The binder covered a mostly helical surface of a phage tail assembly chaperone from Betaproteobacteria, where exposed aromatic side chains lay between lysines and glutamates. Every structure and binding outcome described here came from computation rather than experiment.

Target sequence: MAFKLAQTPTYKQKIIVEIPNENGRKDKSDFMAEYLRVDMDDIEELKRLPQKEVLERVLVGWSSLLDETGNDVPFNPVNRVALLKIPQAFEALVEGFWTSIFKAKEKN

Starting 90-residue minibinder: SESPFQKLLRSPKFGLPLKMFMKLGAVNVFTFLLGVLYRRAKDSGDEDLASVAKEILDKIEAMSDDEAKEYIKELYEIRRKFAEENGIPQ

A model of the two together, with the target as the first chain:
């Protein structure tokens, strides 16, 4: 597939979150985060910021984020704040953002 | 037996913060990602990995930004050599 100079303004990244449960195990779930596509000038600015501020700038949507009953959690300011308060979700979103830019994925 | 530091060097999850640092030069991004490794190691009961990750985080906290950058670059090179010697994908 040929490289395209013009790129979409946003893109989606699969985010996997593991949260400890009441049984001493971890619940593994996923959803799609939608990130703002950033250029090298943006990266120079973003890399100087606290990671919460980075996400506040670049996390512009999500899909397939479900509540306890399996219903979609809509993207809005209240739900975004709630999601970013969950430590495991916050960490996964930050990691997901930076790895999506540089394809710095770890191999076994 | 393998030392805690060697265990860290073997972890692909340590390679991620190092690779990201070499691309960004951002100490705060490195420490955040290493902090994630630390927290996940503690959650899984891997005290060796958690202790060495915490030690590195504490050292960086006591350094100037320039000293930290130099230290992280050294860690990158140490891991790169370790991975080559042990057949670990990078």
């Amino acid at each position: 597939m040929a490289f395209k100079l013009a790129q979409t303004p946003t893109y989606k990244q699969k985010i996997i979150v593991e949260i400890p449960n009441e049984n001493g195990r971890k619940d593994k779930s996923d959803f799609m985060a939608e990130y703002l596509r950033v250029d090298m000038d943006d990266i120079e600015e973003l890399k100087r910021l606290p990671q919460k501020e980075v996400l506040e700038r670049v996390l512009v949507g999500w899909s397939s984020l479900l509540d306890e009953t399996g219903n979609d959690v809509p993207f809005n300011p209240v739900n975004r704040v709630a999601l970013l308060k969950i430590p495991q979700a916050f960490e996964a979103l930050v990691e997901g953002f930076w790895t999506s830019i540089f394809k710095a994925k770890e191999k076994n | 037996s393998e030392s805690p530091f060697q265990k860290l060097l073997r972890s692909p999850k340590f390679g991620l913060p190092l690779k990201m640092f070499m691309k960004l030069g951002a100490v705060n991004v490195f420490t955040f990602l290493l902090g994630v490794l630390y927290r996940r190691a503690k959650d899984s009961g891997d005290e060796d990995l958690a202790s060495v990750a915490k030690e590195i985080l504490d050292k960086i906290e006591a350094m100037s930004d320039d000293e930290a950058k130099e230290y992280i670059k050294e860690l990158y090179e140490i891991r790169r050599k370790f991975a080559e010697e042990n057949g670990i994908p990078q």

The binder met this surface mainly through helices 2 and 3. Each variant was made from, and compared with, the best design up to that point, called the parent sequence.

## Variant 1

In p.Met20Trp + p.Phe32Ile + p.Arg39His, the original methionine had touched target Trp98, Thr99 and Phe102, the phenylalanine Gln51, Phe90, Glu91 and Val94, and the arginine Glu91. Predicted binding was greatly impaired. No reliable complex emerged, so added bulk, a lost ring and a lost salt bridge all remained possible causes.

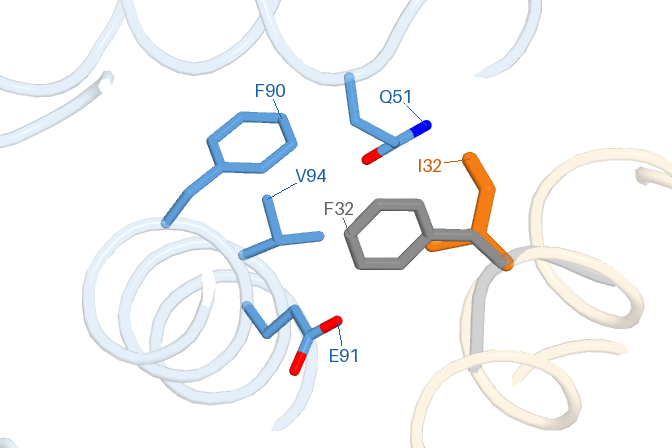
Binder p.Phe32Ile overlaid on the parent pose, with the old side chain gray, the new orange, and target Gln51, Phe90, Glu91 and Val94 blue. Throughout, dashed lines are the polar contacts of just the one model drawn; only those that persist from model to model count as bonds in the text.

## Variant 2

The mutations p.Val29Ile + p.Val36Tyr enlarged two helix 3 valines that had touched target Trp98 and Glu91, respectively. By the model's reckoning, this was a far stronger binder, and it became the parent sequence. Binder Ile29 additionally reached target Lys47, while Tyr36 spanned target Glu91, Ala92 and Glu95. Broader packing probably outweighed the loss of binder Asn28's hydrogen bond to target Leu49.

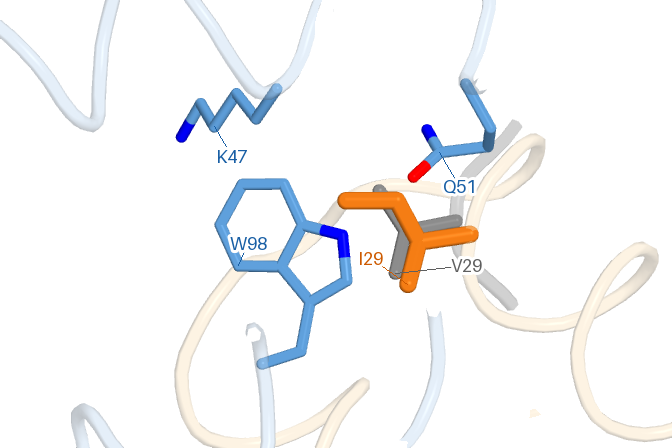
Binder p.Val29Ile beside target Lys47, Gln51 and Trp98.

## Variant 3

Neither residue replaced in p.Lys13Arg + p.Gly35Glu had touched the target consistently. In silico, the pair lowered affinity. The new residues found no steady partners either, and binder Leu16 lost target Thr99. The contacts offered no clear explanation.

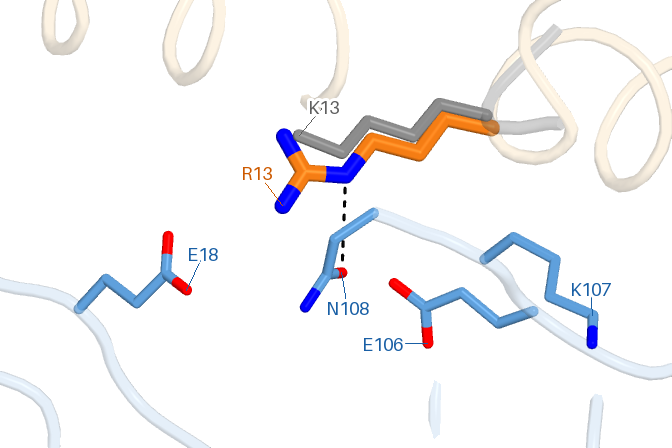
Binder p.Lys13Arg with target Glu18, Glu106, Lys107 and Asn108.

## Variant 4

In p.Ala26Ser + p.Ala53Val, the first alanine had grazed target Lys47 from a loop, while the second, in helix 4, had no steady target contact. Modelled binding was severely impaired. The binder could not be placed reliably, leaving the cost of these small changes unexplained.

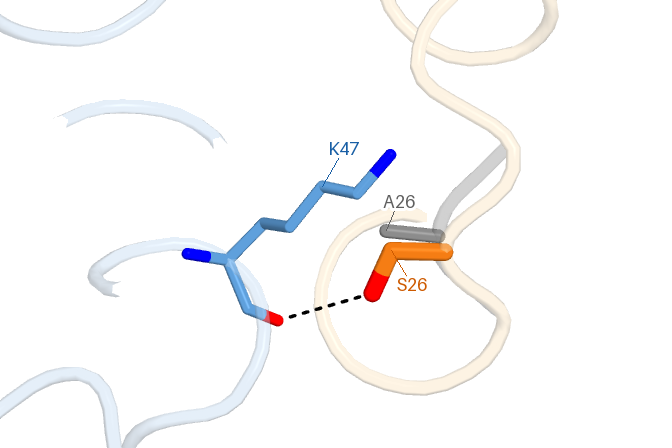
Binder p.Ala26Ser near target Lys47.

## Variant 5

The helix 3 pair p.Leu33Asp + p.Asp43Glu replaced residues resting against target Glu95 and Pro20, respectively. The model judged this a far weaker binder than the parent sequence and found no dependable arrangement. An aspartate facing target Glu95 may have been repelled, although its effect was not isolated.

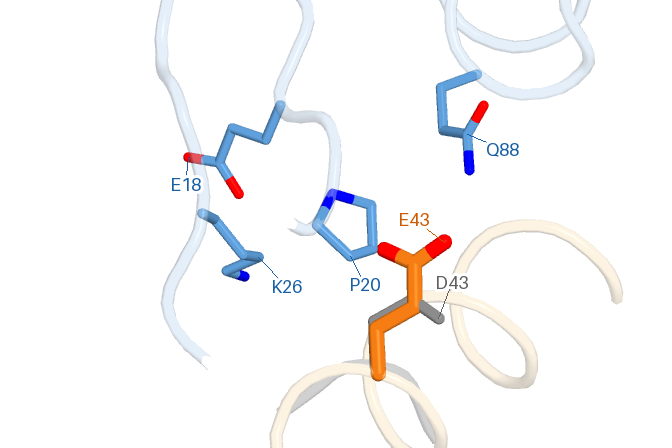
Binder p.Asp43Glu overlaid on the parent pose, with target Glu18, Pro20, Lys26 and Gln88.

## Variant 6

Before p.Leu24Tyr + p.Phe32Ala, the leucine had touched target Trp98 and Phe102 and made a backbone hydrogen bond to Lys47. The phenylalanine had covered target Gln51, Phe90, Glu91 and Val94. Computed affinity fell sharply, with no credible complex. Crowding at the first site or a cavity at the second could have been responsible.

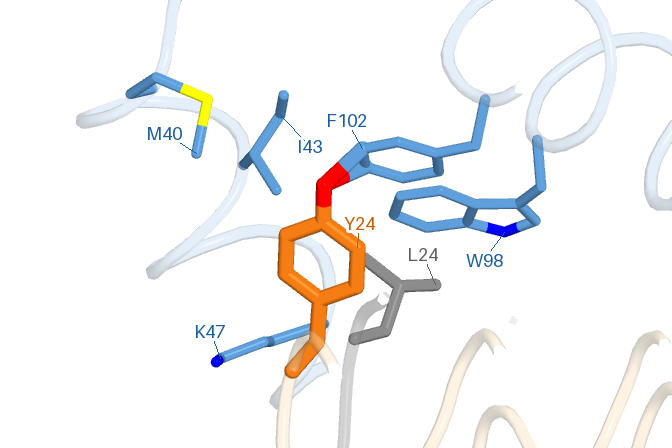
Binder p.Leu24Tyr among target Ile43, Lys47, Trp98 and Phe102.

## Variant 7

In helix 2, p.Lys19Arg + p.Leu24Phe changed a lysine hydrogen-bonded to the backbone of target Lys105, plus the leucine against target Trp98 and Phe102. Predicted binding was badly impaired, and the binder's placement was uncertain. Position 24 perhaps lacked room for a ring, even without tyrosine's hydroxyl.

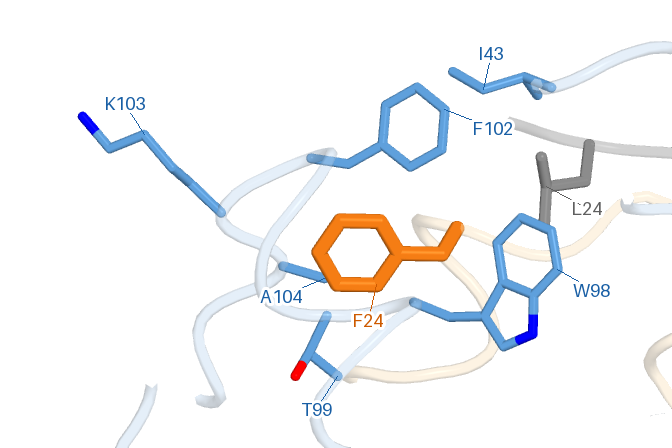
Binder p.Leu24Phe overlaid on the parent pose, near target Ile43, Trp98 and Phe102.

## Variant 8

The mutations p.Leu16Arg + p.Leu24Tyr + p.Ile29Tyr replaced a leucine touching target Glu95 and Thr99, and two residues contacting target Lys47 and Trp98. By the model's reckoning, the variant bound far more weakly. No trustworthy complex formed, which again fitted crowding around the target tryptophan without singling out a mutation.

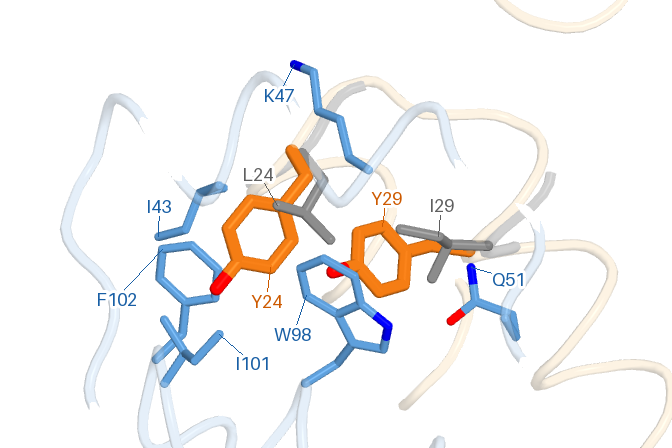
Binder p.Leu24Tyr + p.Ile29Tyr overlaid on the parent pose, with target Lys47, Gln51, Trp98 and Phe102.

## Variant 9

In p.Pro17Ile + p.Lys23Trp + p.Asn28Gln, the proline had lacked a steady target partner, the lysine had touched target Phe102, and the asparagine had hydrogen-bonded to the backbone of target Lys47. In silico, affinity rose, and all three mutations entered the parent sequence.

Binder Trp23 lay against target Ile43, Ile101, Phe102 and Lys105, plausibly burying more nonpolar surface under its broad ring. The longer Gln28 added hydrogen bonds to target Gln51 and the Leu49 backbone. Binder Ile17 made no steady contact, while Lys13 gained a salt bridge to target Glu95. The credit could not be divided among the mutations.

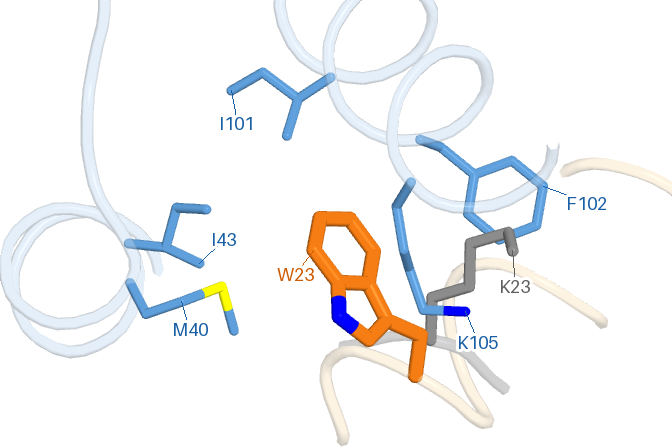
Binder p.Lys23Trp among target Met40, Ile43, Ile101, Phe102 and Lys105.

## Variant 10

The pair p.Leu16Val + p.Ala26Asp altered a leucine now resting on target Phe102 and the alanine grazing target Lys47. Modelled binding was greatly impaired. Binder Val16 touched target Ala104 instead, and Asp26 met target Lys47 without a salt bridge. Binder Lys13 and Lys19 lost their salt bridges while Asp43 gained one, suggesting that helix 2 had settled less favorably.

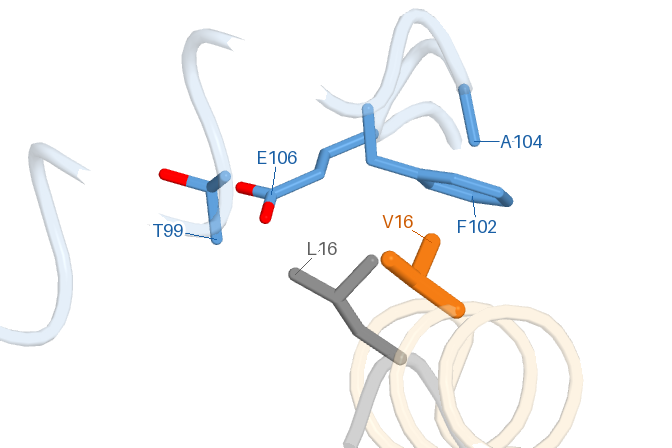
Binder p.Leu16Val with target Thr99, Phe102, Ala104 and Glu106.

## Variant 11

In p.Ala26Asp + p.Tyr36Asn + p.Arg40His, the same loop mutation accompanied changes to the tyrosine across target Glu91, Ala92 and Glu95 and the arginine paired with that last glutamate. The model rated this a much weaker binder. Binder Asn36 hydrogen-bonded to target Glu95 but covered less of the helix, His40 had no steady partner, and Asp26 touched target Lys47. The new hydrogen bond apparently could not replace the lost packing and charge pairing.

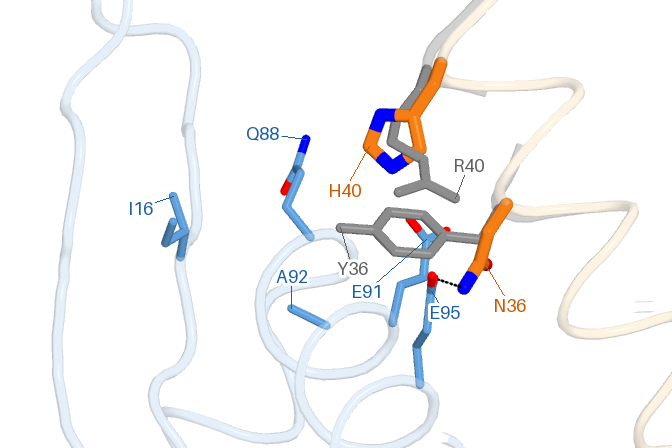
Binder p.Tyr36Asn + p.Arg40His facing target Glu91, Ala92 and Glu95.

## Variant 12

With p.Trp23Val + p.Ile29Val + p.Tyr36Val, valines replaced the tryptophan in the target's Ile43–Phe102 patch, the isoleucine on target Lys47 and Trp98, and the tyrosine over target Glu91, Ala92 and Glu95. Computed affinity dropped steeply. The valines kept only target Phe102, Trp98 and Glu91, respectively, and were probably too short to fill these sites.

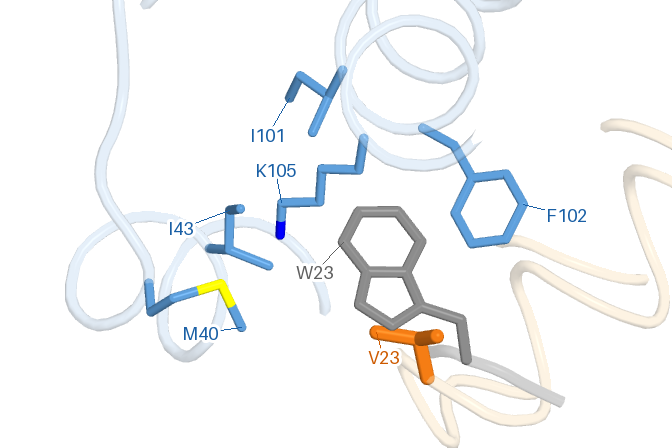
Binder p.Trp23Val beside target Ile43, Ile101, Phe102 and Lys105.

## Variant 13

The pair p.Trp23Val + p.Ile29Val shortened the same residues over target Phe102 and Trp98 but left binder Tyr36 intact. Predicted binding was impaired, though less than in variant 12. Each valine again kept only its aromatic partner. Because the two variants differed only at position 36, the comparison supported a benefit from tyrosine over valine there.

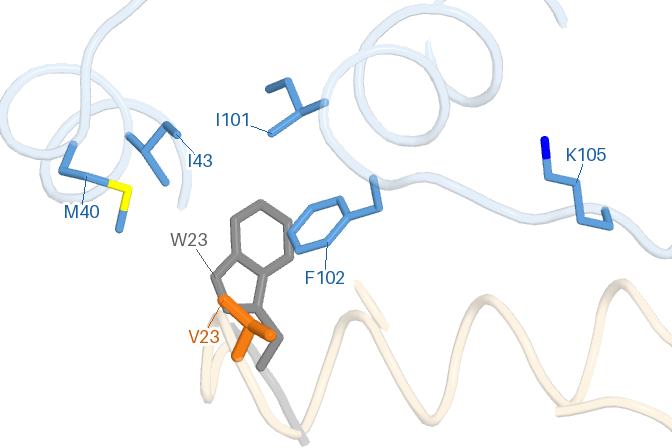
Binder p.Trp23Val with target Met40, Ile43, Ile101, Phe102 and Lys105.

## Variant 14

Before p.Gln28Arg + p.Tyr36Arg, the glutamine had hydrogen-bonded to target Lys47, Leu49 and Gln51, and the tyrosine had covered target Glu91, Ala92 and Glu95. By the model's reckoning, this was a weaker binder. Binder Arg28 instead bonded to the backbone of target Arg48 and leaned on Leu49. Binder Arg36 paired with both glutamates, but Arg40 switched from target Glu95 to Glu18, so the new salt bridges may partly have displaced an existing one.

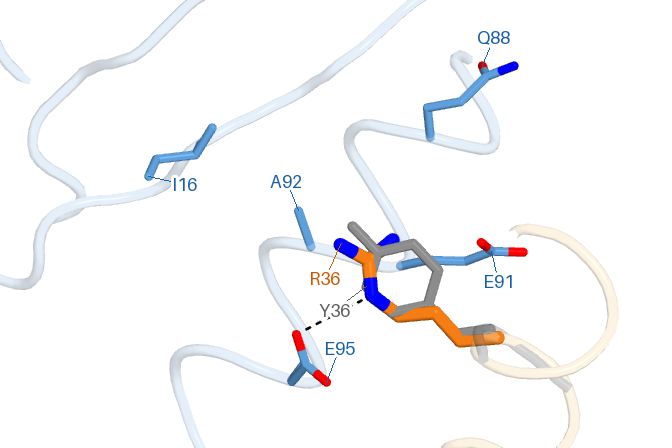
Binder p.Tyr36Arg facing target Glu91, Ala92 and Glu95.

## Variant 15

In helix 3, p.Leu33Lys + p.Ser44Glu replaced a leucine against target Glu95 and a serine skimming target Lys26. In silico, affinity fell greatly. Binder Lys33 formed a salt bridge with target Glu95 and a hydrogen bond with Thr99, while binder Glu44 stayed peripheral. Binder Lys13 and Arg40 both lost that target glutamate, suggesting competition for one charge.

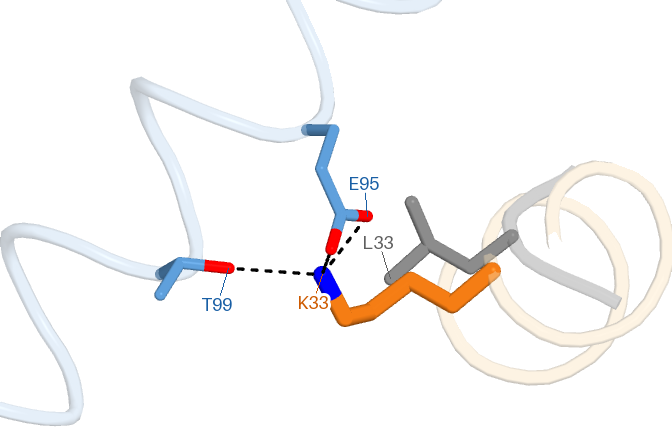
Binder p.Leu33Lys beside target Glu95 and Thr99.

## Variant 16

The pair p.Leu33Arg + p.Asp43Met changed the leucine on target Glu95 and an aspartate just reaching target Lys26. Modelled binding was severely impaired. Binder Arg33 bonded to target Glu95 and Thr99, and Met43 engaged target Glu18 and Lys26, but binder Lys19 and Arg40 lost their salt bridges. Since variants with either charge at position 33 fared poorly, that site probably preferred a nonpolar side chain.

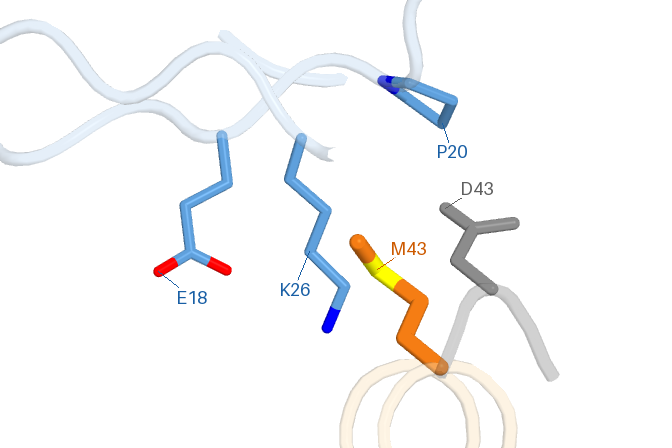
Binder p.Asp43Met near target Glu18, Pro20 and Lys26.

## Variant 17

The mutations p.Phe32His + p.Tyr36Phe + p.Arg39Lys altered three residues surrounding target Glu91, the first also touching Gln51, Phe90 and Val94. The model judged this a far weaker binder. Binder His32 retained only target Gln51, Phe36 lay on target Glu91 and Val94, and the new lysine preserved the salt bridge. Lost hydrophobic packing at position 32 was a likely cause, though not an isolated one.

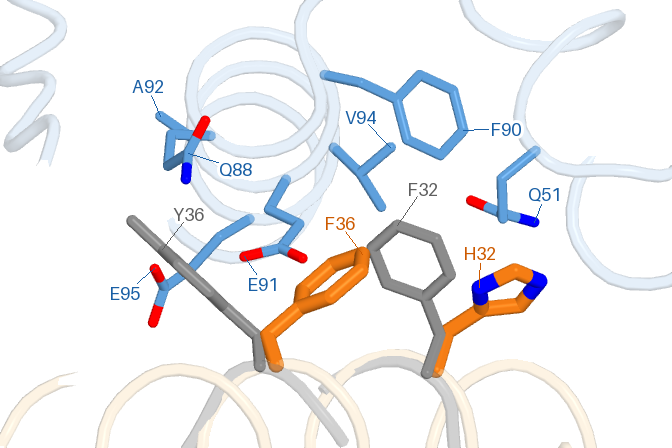
Binder p.Phe32His + p.Tyr36Phe with target Gln51, Phe90, Glu91, Val94 and Glu95.

## Variant 18

In p.Tyr36Lys + p.Ala53Ile, the tyrosine had spanned target Glu91, Ala92 and Glu95, whereas the alanine had no steady target contact. Computed affinity was essentially unaltered, and the parent sequence was kept. Binder Lys36 lay along both glutamates and took over the salt bridge to target Glu95 from binder Arg40, while Ile53 found no partner. Lysine's long chain and charge may have compensated for the ring.

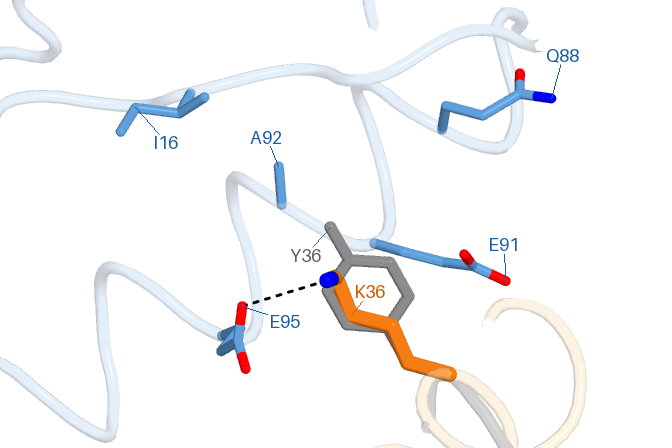
Binder p.Tyr36Lys facing target Glu91, Ala92 and Glu95.

## What the predictions favored

The best design was variant 9, carrying p.Pro17Ile + p.Lys23Trp + p.Asn28Gln + p.Val29Ile + p.Val36Tyr. Its interface was modelled with confidence, and its predicted binding far exceeded that of the starting design.

Final sequence: SESPFQKLLRSPKFGLILKMFMWLGAVQIFTFLLGYLYRRAKDSGDEDLASVAKEILDKIEAMSDDEAKEYIKELYEIRRKFAEENGIPQ

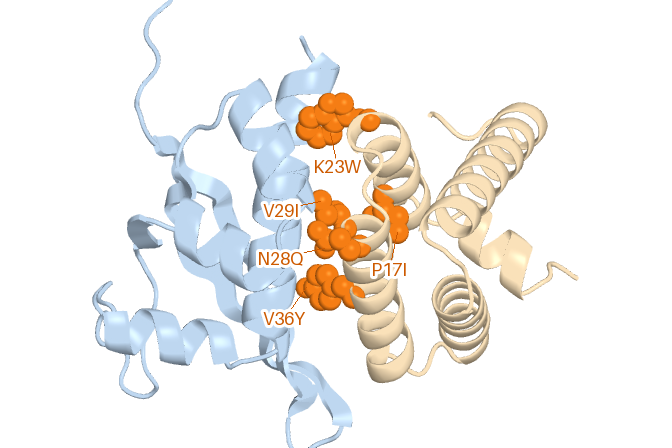
The final complex, with the target pale blue, the binder pale orange, and side chains differing from the start as orange spheres.

The predictions favored nonpolar coverage of target Trp98, Phe102 and their neighbors, with a broad ring at binder position 23 and nonaromatic side chains at Met20, Leu24 and Ile29. Binder Gln28 supplied hydrogen bonds at the edge of that patch. Further along helix 3, the preferred arrangement placed binder Phe32 against target Phe90 and Val94, leucine at position 33, and a far-reaching tyrosine or lysine at position 36. Binder Arg39 paired with target Glu91, binder Lys13 and Arg40 with target Glu95, and binder Lys19 with target Glu106.

The predictions disfavored variants with rings at binder position 24, polar replacements for Ala26, smaller residues at 32, charges at 33, or short side chains at 23 and 36. Most of these preferences were inferred from combined mutations. Overall, broader packing accompanied the predicted gains, whereas new salt bridges that displaced existing ones brought no advantage.